Biochemist: The target is a phage gp6-like head-tail connector protein from Selenomonadales, with this sequence: MATALTLDDVKLYIRVDSNDEDALIQDLMEGAIGYLQRMTGKVYDPTDGVWKMAVKYLCAHWYENRDDTVVGRDAKVDHTIDALINHISLCADYADLPAGDPDNPPVPPVSP

The starting design is a 94-residue minibinder: SRIIEELRRRAEGASKREQAKVLAELMDAIRKGKIPEADKRKAYSNISRETFLKLVTFLDEGFDALMKGEPEKVSEEILDIGAEVLNKILKILQ

Computed backbone of the complex, before any changes:
């Protein structure tokens, strides 16, 4: 049975084993979901394996680059993120965002 | 497309190292807009979730070294994944 991506799943993926940064990681998750929905035009599915990988991957990347270094300098990340966005965007199995505000889609709450 | 047929010809009968490099070049061409949109859509729409997750692993771990001409820096596991994923994408694009 597919389960929804949780904060603990992301923490395991990025290898964080304390609760000290839970608020930061939760913010990264919400940011990643919003970014990916905007870039793909699709509704986030927290139980889908590809969506879960996309959110975890982007969170891990931003977590590792959260210092004064500018986000988006990672050439290899660009190709991986591009593939994730393209697949989610183009796969007919994923539901389109509602016709409300395409620049500012709703971000589902993240379950701890 | 002419680029896809050239890449298919290079991959036919090639070593897994060359097939993995062909995959990296295909993905680079897709990102650079050199592959027709219909082919890009066909590939991403029909790829299985299992194969797509292997593509993600390949892009994360092998792409840069292969594009730099340094396949010796890529593990045999990642080269195997690259060859497998390429063959599945090319089959989709037949």
């Amino acid at each position: 049975m597919a389960t929804a991506l949780t904060l603990d799943d992301v923490k395991l993926y990025i290898r964080v084993d304390s609760n000290d940064e839970d608020a930061l990681i939760q913010d990264l998750m919400e940011g990643a979901i919003g970014y990916l929905q905007r870039m793909t035009g699709k509704v986030y599915d927290p139980t889908d394996g590809v969506w879960k990988m996309a959110v975890k991957y982007l969170c891990a990347h931003w977590y590792e680059n959260r210092d004064d270094t500018v986000v988006g300098r990672d050439a290899k990340v660009d190709h991986t993120i591009d593939a994730l966005i393209n697949h989610i965007s183009l796969c007919a199995d994923y539901a389109d965002l509602p016709a409300g505000d395409p620049d500012n889609p709703p971000v589902p709450p993240v379950s701890p | 497309s002419r680029i896809i047929e050239e890449l298919r010809r290079r991959a036919e009968g090639a070593s897994k190292r060359e097939q993995a490099k062909v995959l990296a070049e295909l993905m680079d061409a897709i990102r650079k807009g050199k592959i027709p949109e219909a082919d890009k859509r066909k590939a991403y729409s029909n790829i299985s979730r299992e194969t797509f997750l292997k593509l993600v692993t390949f892009l994360d771990e092998g792409f840069d070294a292969l594009m730099k001409g340094e396949p010796e820096k890529v593990s045999e596991e990642i080269l195997d994944i690259g060859a497998e994923v390429l063959n599945k994408i090319l089959k989709i694009l037949q």

Where do they meet?

Structural biologist: The structures and binding effects discussed here are all computed predictions, not measurements. The site is mostly helical. Binder helix 4 lies across the target's nonpolar V50, M53, A83 and L84 and extends toward its Y57 and K76. Binder helix 3 meets target N86, H87 and L90, while helix 2 reaches target D78 and H79.

Biochemist: What does V56A, in binder helix 4, do to the starting design?

Structural biologist: Predicted binding is far weaker. The valine rests against target M53 and L84, whereas the alanine design has no reliably predicted bound arrangement. Trimming the branched side chain probably leaves a hollow in the hydrophobic interface.

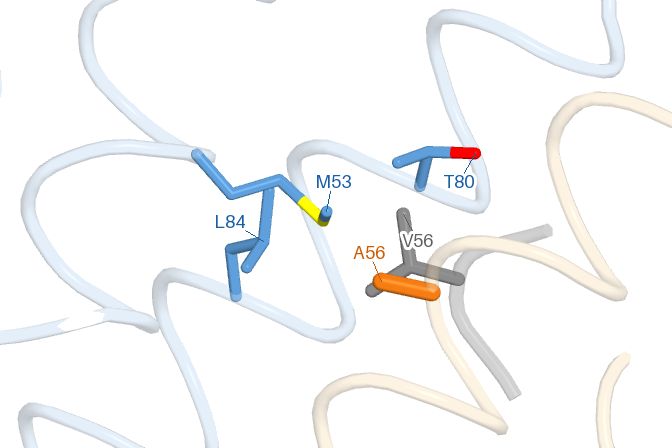
V56A is shown with target M53, T80 and L84, with the old side chain in gray, the new one in orange and target residues in blue. These views use one predicted model apiece and draw its polar contacts as dashes; the description keeps to bonds found in a majority of the models.

Biochemist: What about I47N, in the loop before helix 4?

Structural biologist: Computed binding goes down relative to the start. Isoleucine only grazes target H87, and asparagine finds no lasting partner. Binder R31 gains a salt bridge to target D82, but binder Y44 and L53 lose their packing against target H87 and M53, respectively. The isoleucine may help position its neighbors.

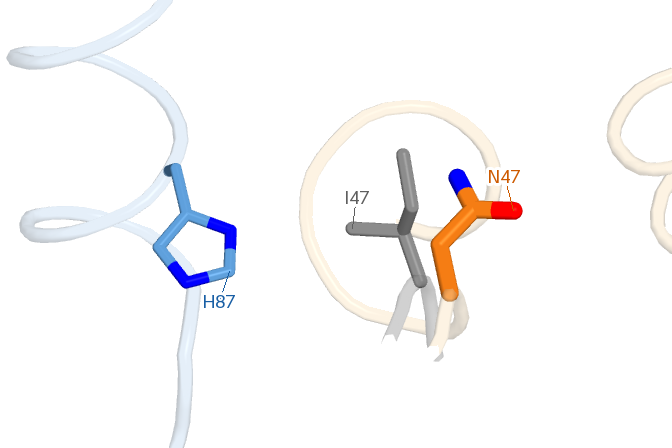
I47N is shown beside target H87.

Biochemist: And I47K, at the same position?

Structural biologist: This is also a predicted loss against the start. Lysine reaches target D93, and binder R31 again pairs with target D82, but binder D28 loses its hydrogen bond to target H79. Both substitutions suggest that this loop position suits a nonpolar side chain.

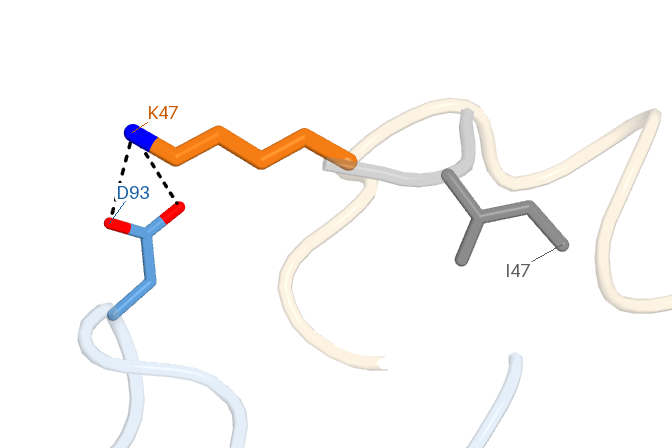
I47K is shown with target D93, with the old binder laid onto the new pose.

Biochemist: How does R49M, in helix 4, fare?

Structural biologist: Predicted binding is weaker than for the starting design. Arginine forms a salt bridge with target D48 and leans on target V50. Methionine touches target G49 and V50 but cannot replace the polar interaction, which may explain the loss. Binder D60 also stops packing against target Y57.

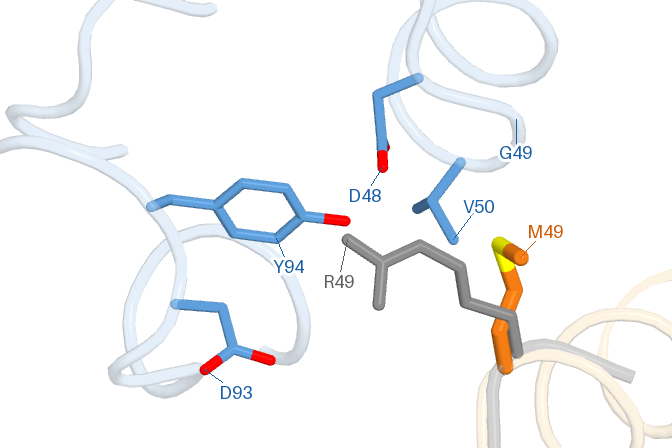
R49M is shown with target D48, G49, V50, D93 and Y94.

Biochemist: What happens with D60Y, farther along that helix?

Structural biologist: Computed binding goes down, so the starting design remains the current lead. Aspartate both touches target Y57 and hydrogen bonds to it, while tyrosine keeps only the packing. A ring seems a poor exchange for a compact carboxylate that readily accepts a hydrogen bond.

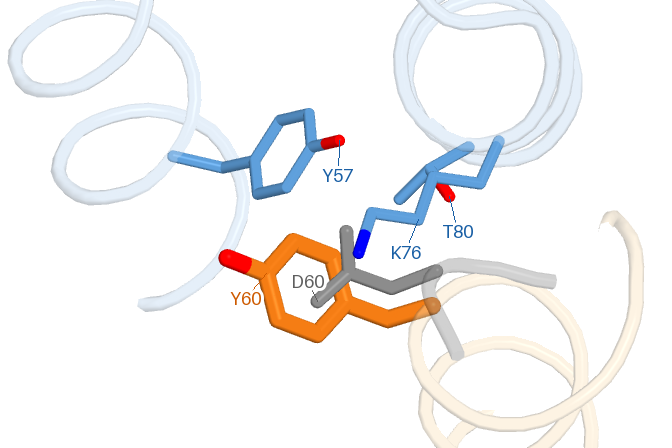
D60Y is shown with target Y57, K76 and T80.

Biochemist: What about R49N?

Structural biologist: Predicted binding is stronger, and this design becomes the current lead. Asparagine gives up the salt bridge to target D48, stays against target V50 and forms hydrogen bonds to target H87 and Y94. Binder R31 also settles against target D82. Taken with the methionine result, this suggests that well-placed polar groups matter more here than positive charge.

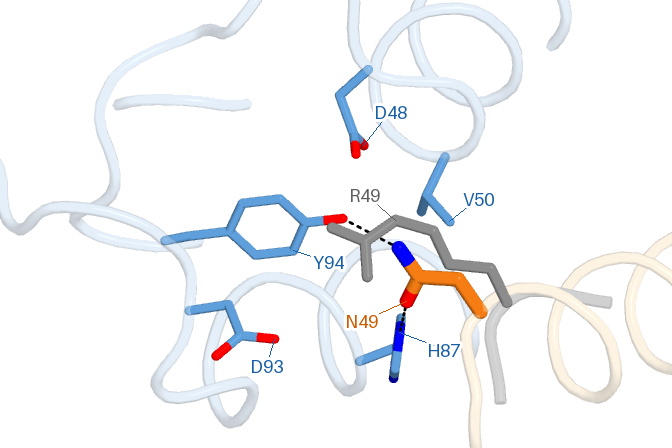
R49N is shown with target D48, V50, H87, D93 and Y94.

Biochemist: With R49N carried forward, what does F52M in helix 4 do?

Structural biologist: Computed binding goes up, making R49N with F52M the current lead. Methionine sits among target V50, A83, L84 and H87, just as phenylalanine does. Elsewhere, binder I47 closes onto target H87, binder L59 meets target H79, and binder D60 recovers the hydrogen bond to target Y57 seen at the start. A flexible chain in place of a rigid ring may let the surrounding interface settle more closely.

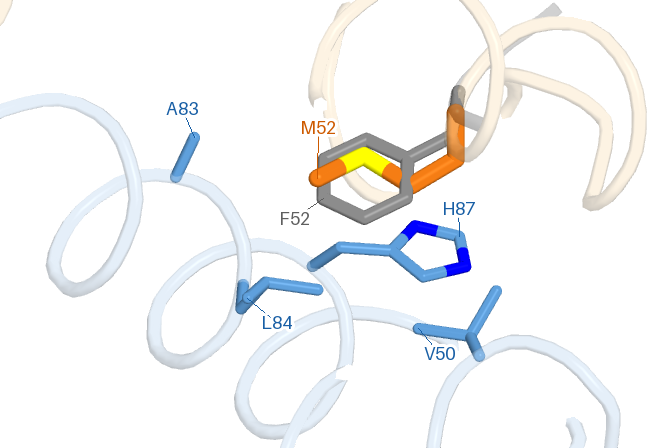
F52M is shown with target V50, A83, L84 and H87.

Biochemist: How does adding M67E, also in helix 4, compare?

Structural biologist: Predicted binding is about the same, so the substitution is not kept. Methionine has no consistent target contact, and glutamate merely brushes target A75. Binder D64 loses a hydrogen bond to the backbone of target K76, with no evident net cost.

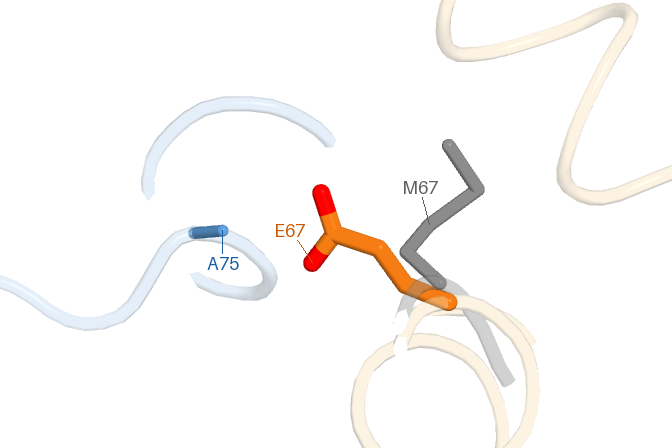
M67E is shown beside target A75.

Biochemist: And R41K, in helix 3?

Structural biologist: Computed binding holds level, and the current lead stands. Arginine lies against target L90, while lysine keeps the positive charge but only skims that leucine. Close packing from this position appears dispensable.

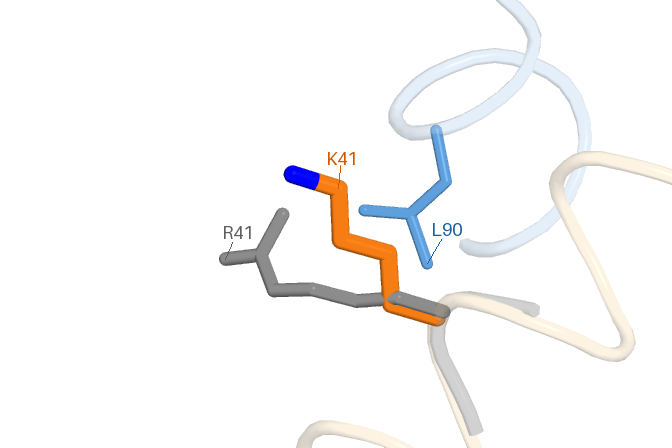
R41K is shown beside target L90.

Biochemist: What does the charge reversal K91E do in helix 5?

Structural biologist: It leaves predicted binding essentially unchanged and is not carried forward. Neither lysine nor glutamate engages the target steadily, which probably explains the indifference to charge.

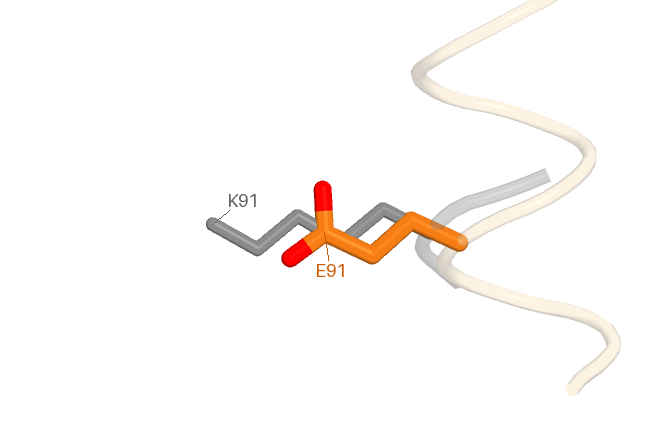
K91E is shown with no target residue close enough to be drawn.

Biochemist: And K73E, in a binder loop?

Structural biologist: There is no appreciable predicted gain or loss, so lysine stays. This position also lacks a persistent target partner with either charge.

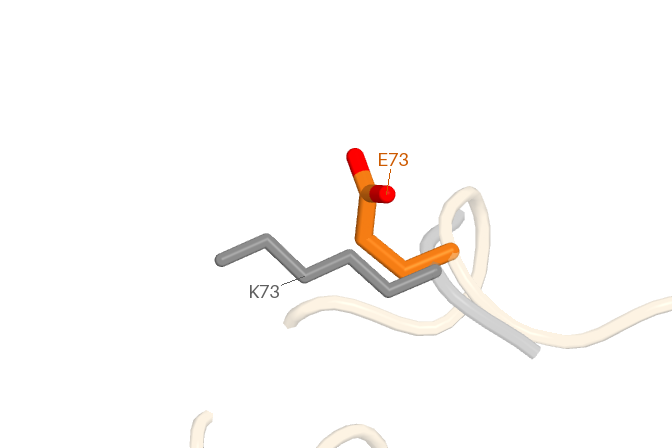
K73E is shown with no target residue near enough to include.

Biochemist: What about D28E, in helix 2?

Structural biologist: The design roughly matches the current lead in computed binding and does not replace it. Both acids form a hydrogen bond to target H79, so the extra methylene group seems to be accommodated without adding anything.

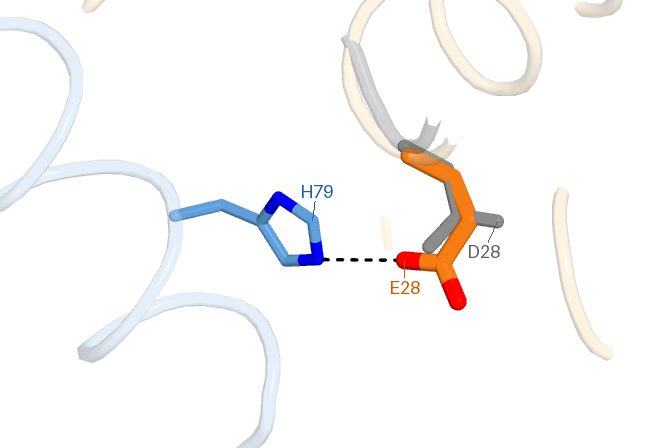
D28E is shown beside target H79.

Biochemist: How does L53F, in helix 4, turn out?

Structural biologist: It brings a predicted loss. In the current lead, leucine fits against target V50 and M53. Phenylalanine retains these and adds target G49, but binder N49 loses its hydrogen bond to target Y94. Binder D60 and F63 also lose packing against target Y57 and A75, respectively. The bulkier ring may nudge the helix out of place, so a local addition costs contacts elsewhere.

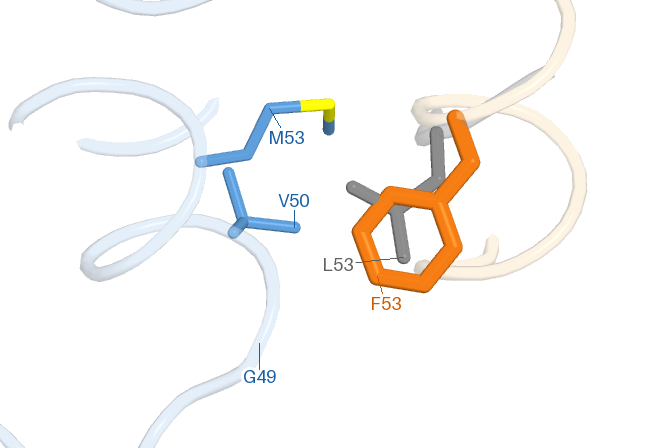
L53F is shown with target G49, V50 and M53.

Biochemist: What does K40R do in helix 3?

Structural biologist: Predicted binding stays much as it is, and the substitution is left out. In the current lead, lysine makes only glancing contact with target N86 and L90. Arginine forms a hydrogen bond to that asparagine, but competition from water may leave it worth little.

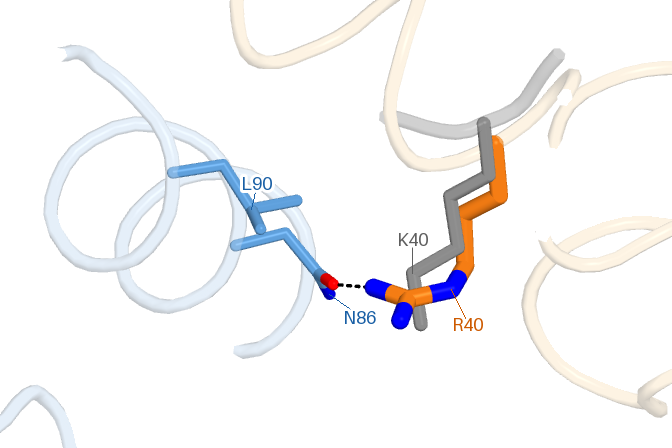
K40R is shown with target N86 and L90.

Biochemist: And L53Y, back in helix 4?

Structural biologist: Computed binding goes down sharply from the current lead. Tyrosine meets target G49 and M53 but gives up leucine's contact with target V50, and binder D60 again loses packing against target Y57. Both aromatic substitutions point to limited room. Placing a hydroxyl near a nonpolar patch may account for the larger penalty, though the contacts do not establish that.

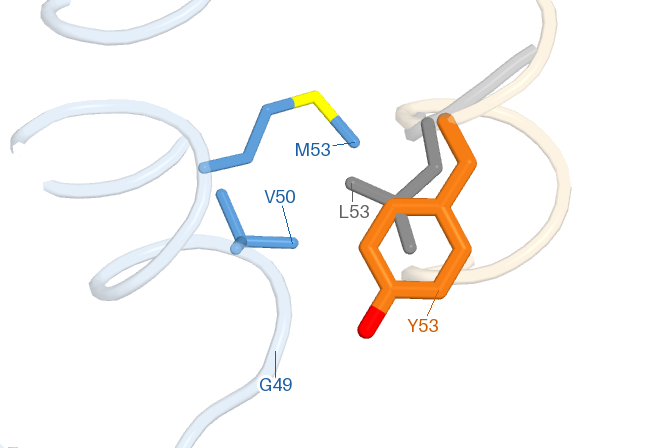
L53Y is shown with target G49, V50 and M53.

Biochemist: What happens with F63V, in the same helix?

Structural biologist: Predicted binding is comparable, so the current lead is retained. Phenylalanine touches target A75 and H79, while the smaller valine touches target K76 and H79. Binder D28 loses its hydrogen bond to target H79, and binder R31 its salt bridge to target D78. The contacts do not explain why these losses cost so little.

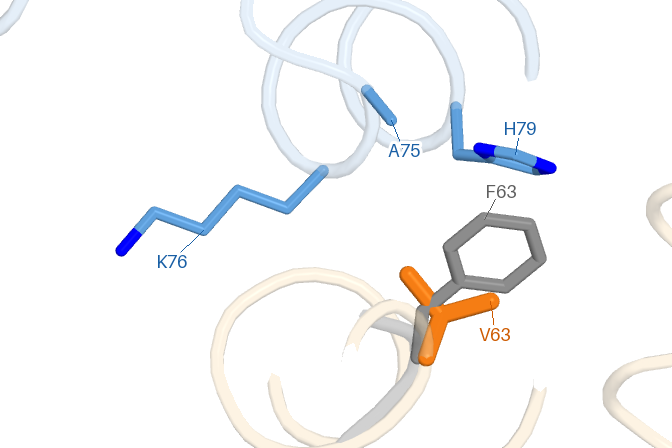
F63V is shown with target A75, K76 and H79.

Biochemist: How about R41F, in helix 3?

Structural biologist: Computed binding hardly moves, and arginine stays. The ring rests on target L90 as arginine does, while binder F63 loses contact with target A75. Together with R41K, this suggests that the position tolerates changes of both shape and charge.

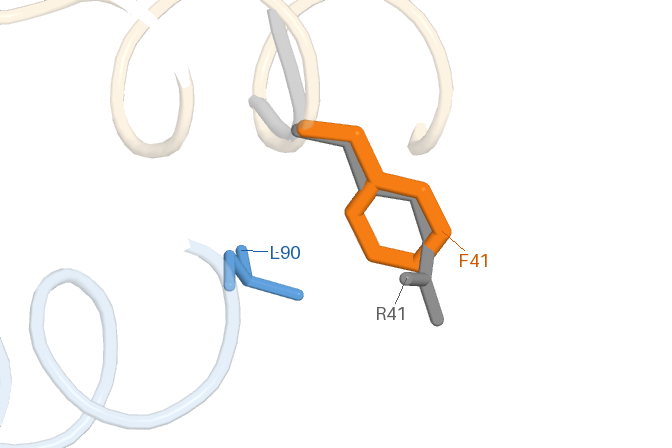
R41F is shown beside target L90.

Biochemist: What does D28A do in helix 2?

Structural biologist: Predicted binding is on a par with the current lead, which stays as it is. Alanine's side chain cannot make aspartate's hydrogen bond to target H79 and scarcely reaches that residue. The bond therefore seems to contribute little, consistent with the level result for D28E.

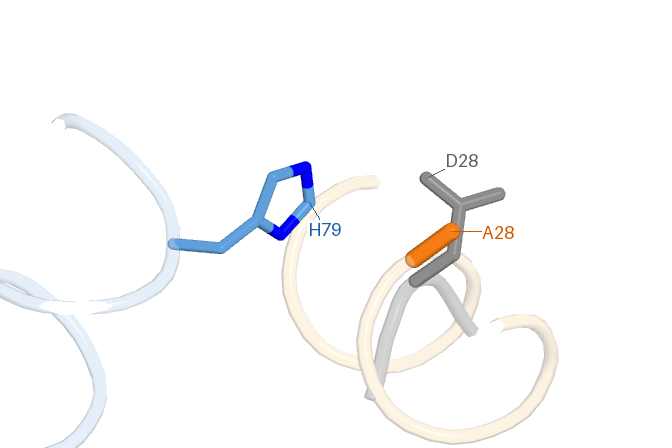
D28A is shown beside target H79.

Biochemist: Which design is best overall?

Structural biologist: The one carrying R49N and F52M. Its predicted binding is far stronger than that of the start, and its interface is modelled with confidence. In that model, binder N49 hydrogen bonds to target D48 as well as H87 and Y94.

Its sequence is: SRIIEELRRRAEGASKREQAKVLAELMDAIRKGKIPEADKRKAYSNISNETMLKLVTFLDEGFDALMKGEPEKVSEEILDIGAEVLNKILKILQ

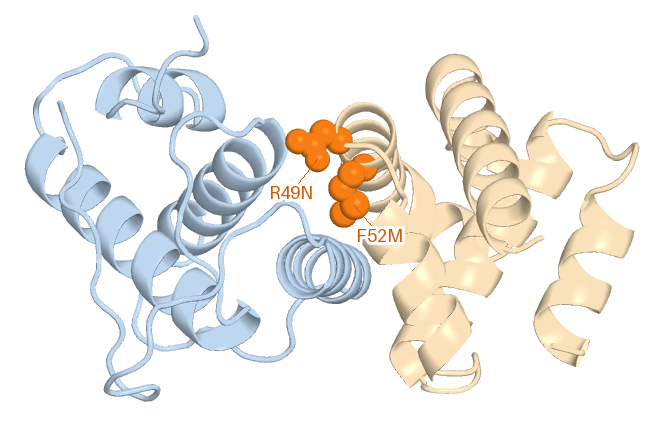
The whole final complex is shown with the target in pale blue, the binder in pale orange and the side chains from R49N and F52M as orange spheres.

Biochemist: So what does this target want from a binder?

Structural biologist: The predictions favor a closely fitted, nonaromatic surface on binder helix 4 over target V50, M53, A83 and L84. That means flexible methionine at binder position 52, leucine at 53 and valine at 56. They also favor short polar side chains on either side: asparagine at 49 for target D48, H87 and Y94, and aspartate at 60 for target Y57. In the preceding loop, isoleucine is preferred at 47.

Binder R31, Y44 and L59 also line the modelled interface, with R31 pairing with target D78 and D82, but no substitution tests them directly. Binder positions 28, 40, 41, 63, 67, 73 and 91 accept the substitutions tried with little predicted effect.

The predictions argue against shrinking binder V56 to alanine, putting an aromatic ring at 53 or tyrosine at 60, making 47 polar or charged, and placing nonpolar methionine at 49.